Substitutions in a minibinder against Haliotis nucleoredoxin-like protein 2

The target was nucleoredoxin-like protein 2 from Haliotis, possibly a single domain of it.

Target sequence: MISIAKAAGCASEGLNRYAMESDKPESTPQPPPNPFKDCWLLTKEHFNTDKYVPDRASYALVSGEEVTKERVTAVYFSASWCPPCQKFTPLLKQMYEDLRNRNAPLQVIFISFDRTKEMMKEYFLNCHGDWLAVPYDDPLREQLANKFNINAIPKLVVLRPDGEVITMRGRKDVQDKGMICFRSWQSAASLADNVSLSRTFSETRGVSVTRMDGETDE

Starting binder, 68 residues: QEEETEEERERRNRRFFNYWMELFERIAQKLASSGGSFSSAFPYDEEEGTIILPSPEELERILAELDQ

All structures and binding effects here were computed rather than measured, and they may be mistaken.

Design 1 introduced G49D in a binder loop, where the glycine had only grazed target P84, P154 and R171. This binder was predicted to outbind the starting design and became the parent, the best design so far. D49 rested against target P84 and formed a salt bridge with target K87, so the benefit probably came from placing an acid beside a basic patch. Binder W20, F38 and S39 also gained contacts, while T50 lost some.

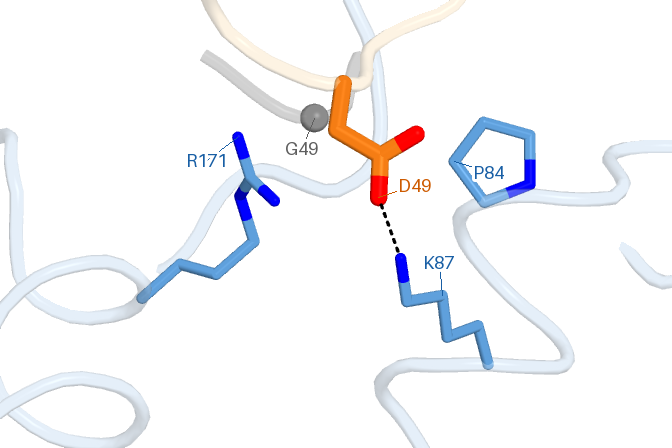
G49D with target P84, K87 and R171, showing the old side chain in gray, the new one in orange and target residues in blue. Dashes in these pictures mark polar contacts in a single prediction; the text goes by what most predictions agree on, which may be fewer bonds.

Design 2 made F24H in the binder's first helix, where the phenylalanine lightly brushed target W81, F113 and R115. The prediction was a regression, and the parent was kept. H24 lay against R115, and binder F17 traded target R141 for F113. A polar imidazole may be a poor fit beside this largely aromatic surface.

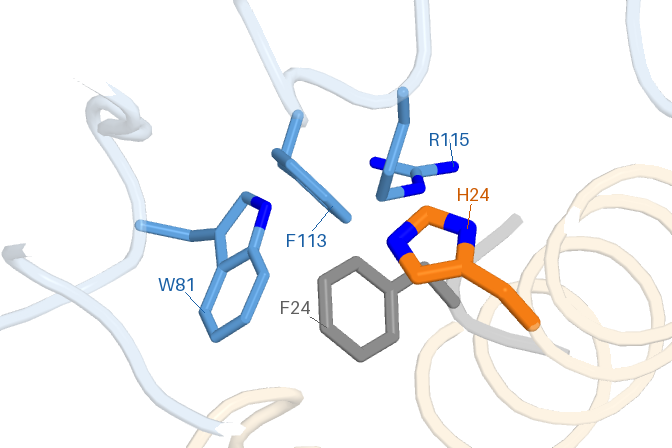
F24H with target W81, F113 and R115.

Design 3 carried E25R on the same helix, replacing a glutamate that formed a salt bridge with target R115. The variant was expected to bind more weakly than the parent and was dropped. R25 hardly reached R115, and binder F17 lost target R141. Exchanging an ion pair for neighboring positive charges was the likely cost.

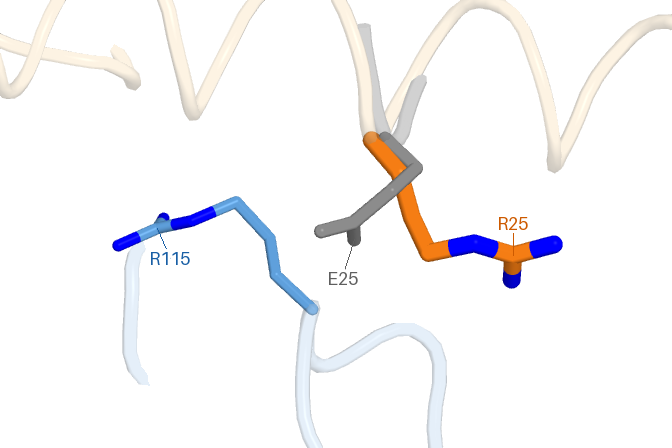
E25R with target R115, the old binder overlaid on the new pose.

Design 4 replaced binder F24, still only loosely touching target W81, F113 and R115, with methionine. Following F24M, predicted binding was enhanced, and this became the parent. M24 settled against W81. A flexible, nonpolar side chain may fit the indole better than the rigid ring of either phenylalanine or histidine.

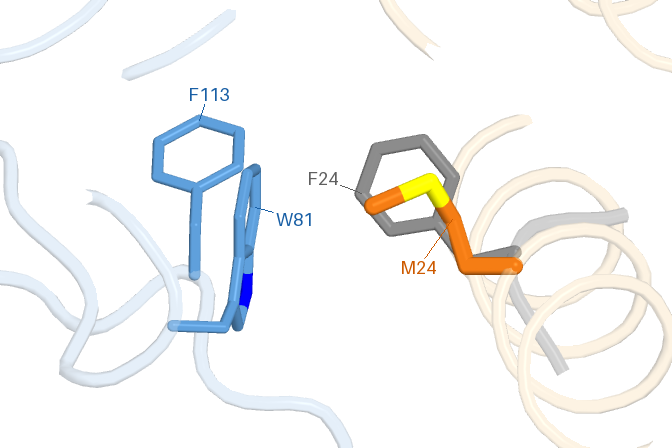
F24M with target W81 and F113.

Design 5 combined F38V and S39Y in the binder loop. F38 had rested on target W81 and R115, and S39 on target P83. This binder was predicted to underperform the parent and was set aside. V38 lost contact with the target and Y39 lay against W81 instead of P83, while binder E48 gained a salt bridge with target R171 and T50 reached target P154. Poorer coverage of the surface around W81 may have outweighed those gains, but the substitutions were not separated.

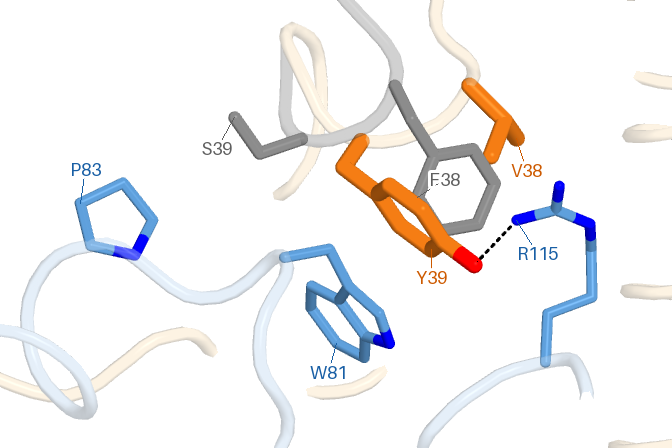
S39Y and F38V with target W81, P83 and R115.

Design 6 paired F17W and A28G in the first helix. F17 had contacted target R141 and E142, and A28 target R115. The model gave an improvement on the parent, and both substitutions were carried forward. The binder repositioned, with W17 against target F113 and E142 and G28 only skimming R115. The larger indole plausibly covered F113 better, although removing the alanine methyl could also have helped the helix settle.

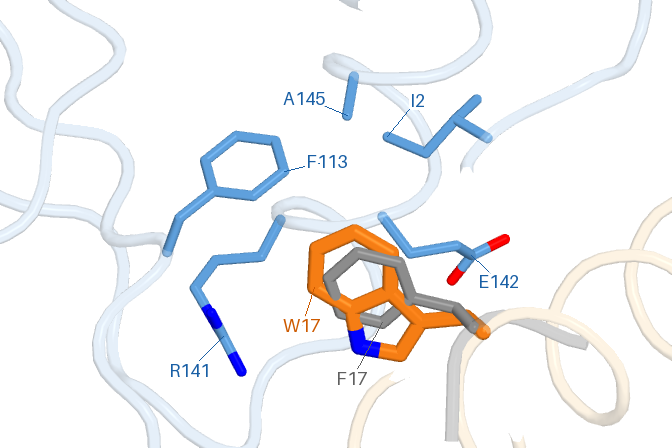
F17W with target I2, F113, R141, E142 and A145, the old binder overlaid on the new pose.

Design 7 carried N13T in the first helix and E57A and E58Q in the second. N13 had grazed target E142 and N146, E58 had grazed target A11 and S12, and E57 had no stable contact. Binding was expected to be about on par with the parent, which was retained. In a shifted pose, T13 met E142, while A57 and Q58 stood clear of the target. These positions seemed peripheral.

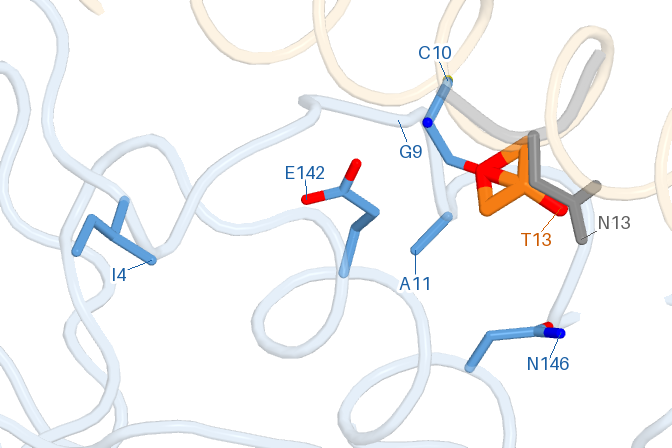
N13T with target I4, G9, C10, A11, E142 and N146.

Design 8 made W20V and M21I in the first helix, where W20 had lain against target F113 and M21 against target R115. Following these substitutions, predicted binding was greatly reduced, and neither was kept. The binder moved, V20 no longer reached the target, and I21 only brushed target R115 and Y136. Both replacements are beta-branched, with less reach and lower helix propensity, so lost packing and a less stable helix were both plausible causes.

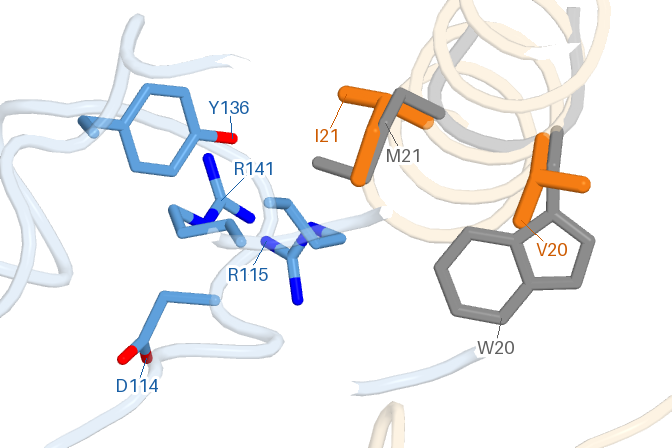
M21I and W20V with target D114, R115, Y136 and R141, the old binder overlaid on the new pose.

Design 9 introduced P54D at a binder loop proline with no lasting target contact. This binder was predicted to fall far short of the parent and was discarded. The pose changed, and D54 contacted target N151 and formed a main-chain hydrogen bond with it. Those added contacts did not explain the loss. Proline may have held the loop in shape next to binder L53, which in the starting design already paired with the N151 backbone.

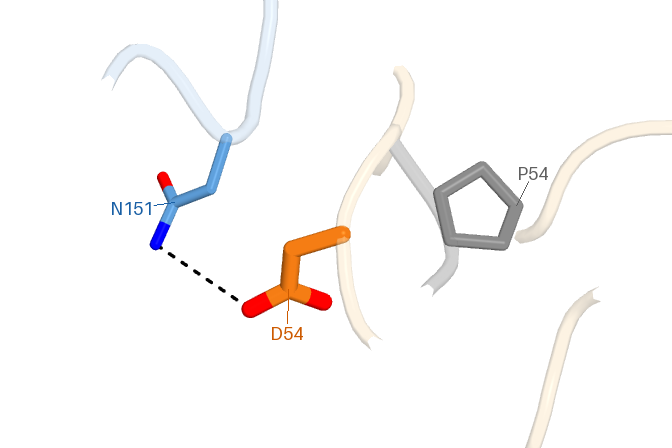
P54D with target N151, the old binder overlaid on the new pose.

Design 10 combined E10L in the first helix with I51W in the loop. E10 had grazed target E142 and Q143, while I51 sat against target W81, C82 and P84 and formed a main-chain hydrogen bond with target I153. The prediction was a large regression, so the parent stood. L10 made no contact, and W51 kept the isoleucine's contacts and added target P83. The binder shifted, however: S39 lost target W81 and P83, and M21 moved from target R115 to F113, while N13 and E48 gained contacts. The bulky indole may have displaced its neighbors, though E10L could have contributed.

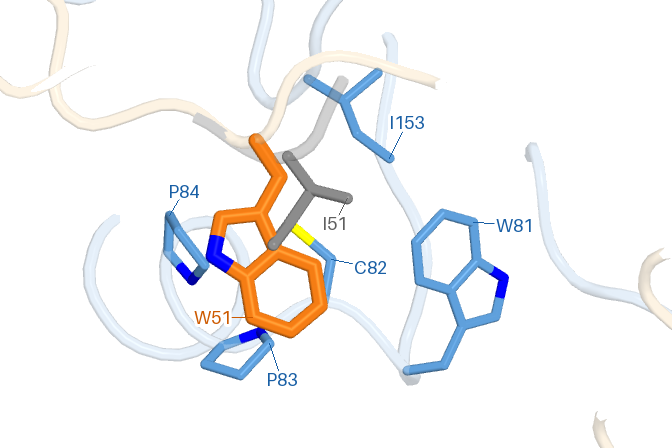
I51W with target W81, C82, P83, P84 and I153.

Design 11 carried F16L in the first helix and F38V and S55W in loop positions. Of the old residues, only F38 had steadily touched the target, at W81 and R115. The variant was expected to bind about as well as the parent and was not adopted. In an altered pose, V38 retained W81, binder S39 hydrogen bonded to the W81 backbone, and L16 and W55 made no stable contact. Valine was therefore tolerable at 38 in this setting, which cast some suspicion on S39Y in design 5, although the parents differed.

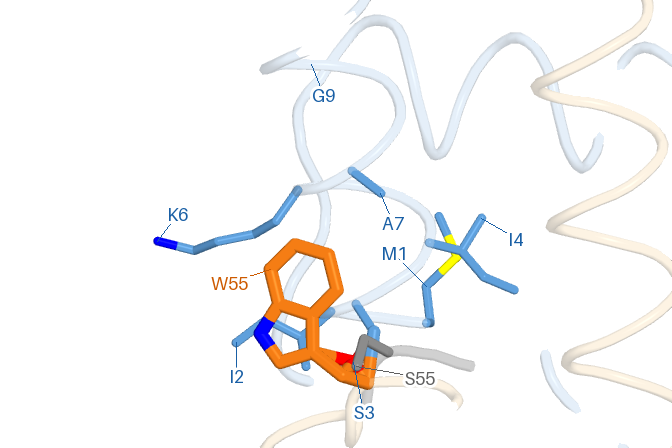
S55W with target M1, I2, S3, I4, K6, A7 and G9.

Design 12 made E8P early in the first helix, where the glutamate did not engage the target. Following E8P, predicted binding was essentially unaltered, and the parent remained. The pose moved, but P8 also stayed off the target. Proline usually disturbs a helix, but this one probably lay too far from the contacting turns to matter.

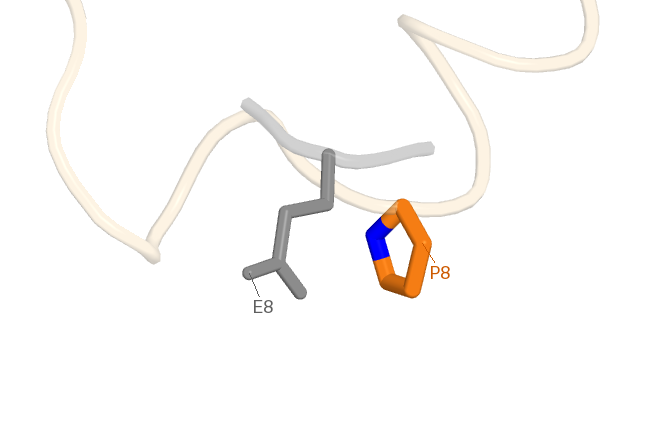
E8P with the old binder overlaid on the new pose and no target residue near enough to draw.

Design 13 paired I51Y with E57V. Binder I51 had contacted target W81, C82 and P84 and the I153 backbone, whereas E57 had no persistent contact. This binder was predicted to roughly match the parent and was not taken further. With the binder repositioned, Y51 kept the backbone bond and exchanged W81 for P83, V57 remained free, and binder Y44 lost target P84. The site apparently could accept an aromatic ring, though with no net benefit here.

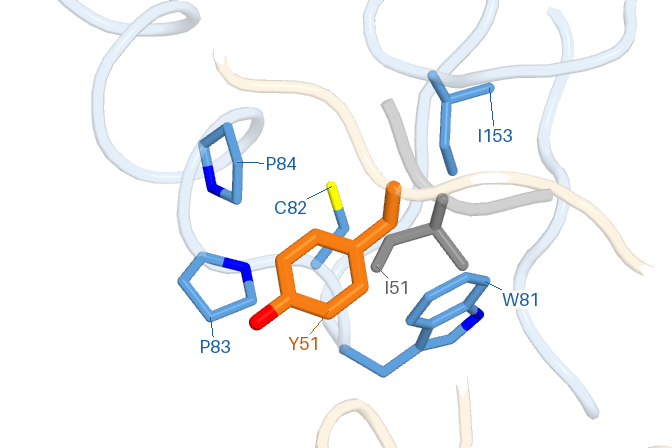
I51Y with target W81, C82, P83, P84 and I153.

Design 14 introduced R9M at a first-helix position lacking steady contact with the target. The model showed no real change, and the parent was kept. The pose shifted, but M9 likewise found no partner, suggesting that charge mattered little here.

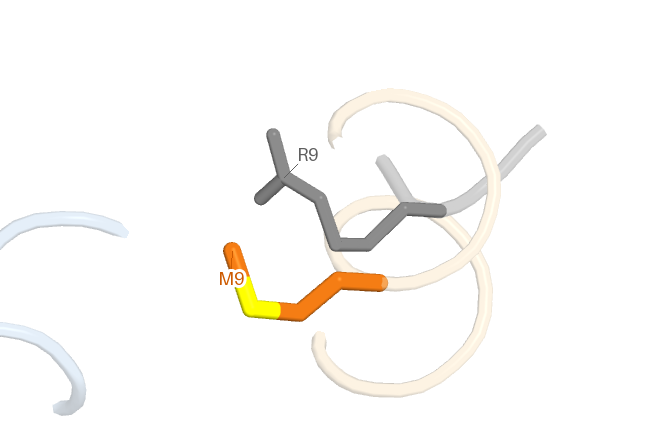
R9M, with no target residue near enough to draw.

Design 15 combined Q1M at the binder's N terminus with S40D and F42L in the loop. Q1 and S40 had stayed off the target, while F42 lay against target W81. The variant was expected to bind more strongly than the parent and replaced it. L42 still met W81, M1 and D40 made no stable contact, and binder E48 lost its salt bridge with target R169 in the adjusted pose. The contacts did not explain the gain. Leucine may have fitted W81 more comfortably, but no substitution could be credited alone.

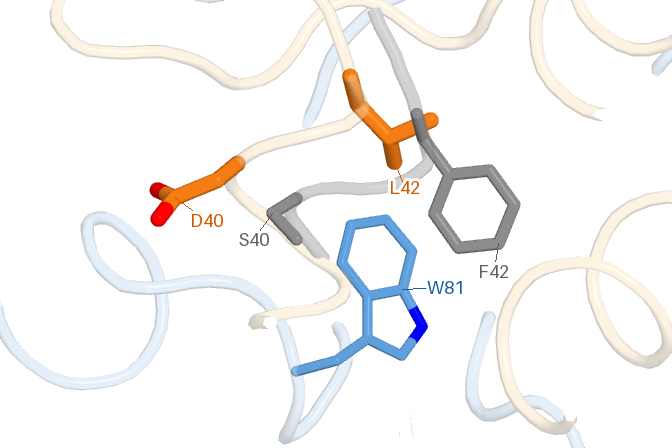
F42L and S40D with target W81.

Design 16 carried R15F in the first helix and I51T and I52F in the loop. R15 had no stable contact, I51 contacted target W81, C82, P84 and the I153 backbone, and I52 brushed target N151 and A152. Following these substitutions, predicted binding was reduced, and the parent stayed. The binder moved, and T51 kept W81 and the backbone bond but lost C82 and P84. F15 remained clear, F52 was still marginal, and binder R14 reached target E142. A smaller, more polar residue at 51 probably underfilled the site, though the other substitutions may have shared the cost.

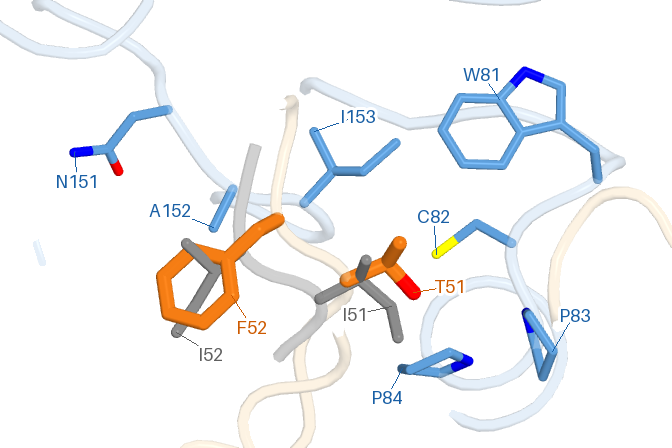
I51T and I52F with target W81, C82, P83, P84, N151, A152 and I153.

Design 17 made R12T and R15D in the first helix and E48P in the loop. R12 had grazed target E13, R15 had no steady partner, and the E48 backbone hydrogen bonded to target R171. This binder was predicted to underperform the parent and was dropped. T12 and D15 stood off the target in the shifted pose. P48 preserved the hydrogen bond, but neighboring D49 lost a salt bridge it had made with R171. Proline may have reoriented that acid, although the helix substitutions could not be excluded.

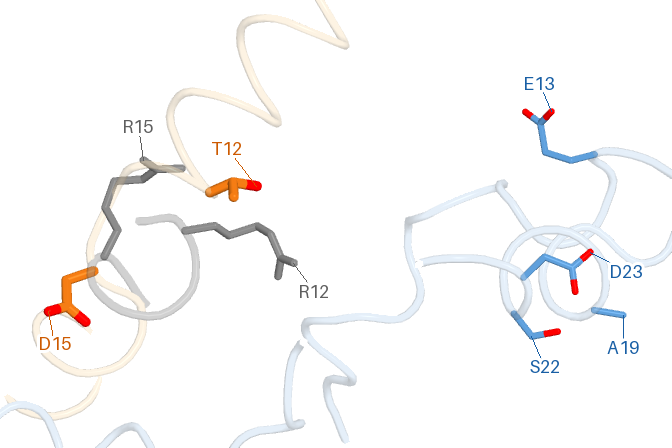
R12T and R15D with target E13, A19, S22 and D23.

Design 18 introduced R12L, replacing the binder arginine that lightly touched target E13. The prediction was about the same binding as the parent, which was retained. The pose moved and L12 made no stable contact, so the arginine appeared dispensable.

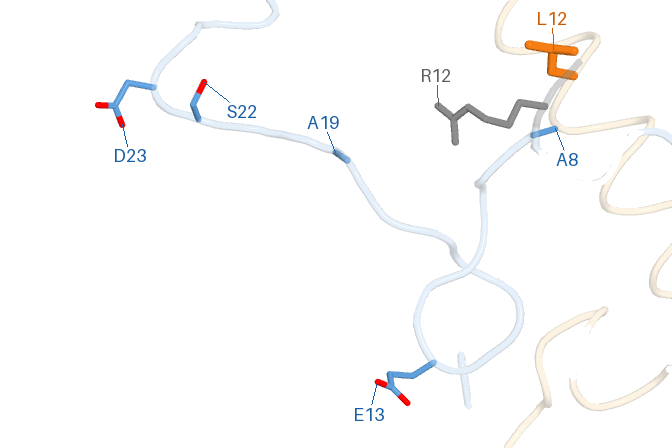
R12L with target A8, E13, A19, S22 and D23.

The best overall was design 15, carrying Q1M, F17W, F24M, A28G, S40D, F42L and G49D. It was predicted to bind far better than the starting design, with a confidently modelled interface.

Final binder: MEEETEEERERRNRRFWNYWMELMERIGQKLASSGGSFSDALPYDEEEDTIILPSPEELERILAELDQ

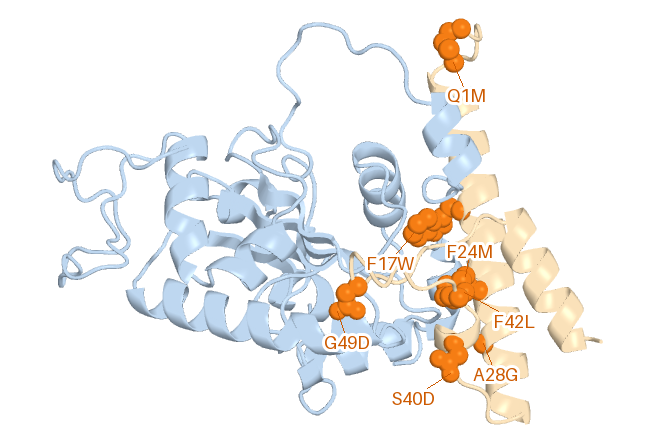
The final complex, with the target in pale blue, the binder in pale orange and side chains that differ from the start as orange spheres.

The predictions favored nonpolar coverage of target W81 and F113. Binder W17 and W20 lay against F113, while M24, F38, S39 and L42 surrounded W81. Methionine was preferred to phenylalanine or histidine at 24, and the best design kept large side chains at 17, 20 and 21.

Along the loop, binder I51 and L53 paired with the backbones of target I153 and N151. L53 also lay across a broad patch including target L15, W81, F113 and I153. Position 51 suited isoleucine against target W81, C82 and P84, and tolerated tyrosine. Acids were favored opposite the target's basic residues, with binder E25 at R115 and D49 at K87 and R171.

The predictions argued against a positive charge at binder 25 and against replacing P54 with aspartate. Less certainly, because they came with other substitutions, they disfavored beta-branched residues at 20 and 21, tyrosine at 39, proline at 48, and tryptophan or threonine at 51. Substitutions at binder 8, 9 and 12 alone made little predicted difference.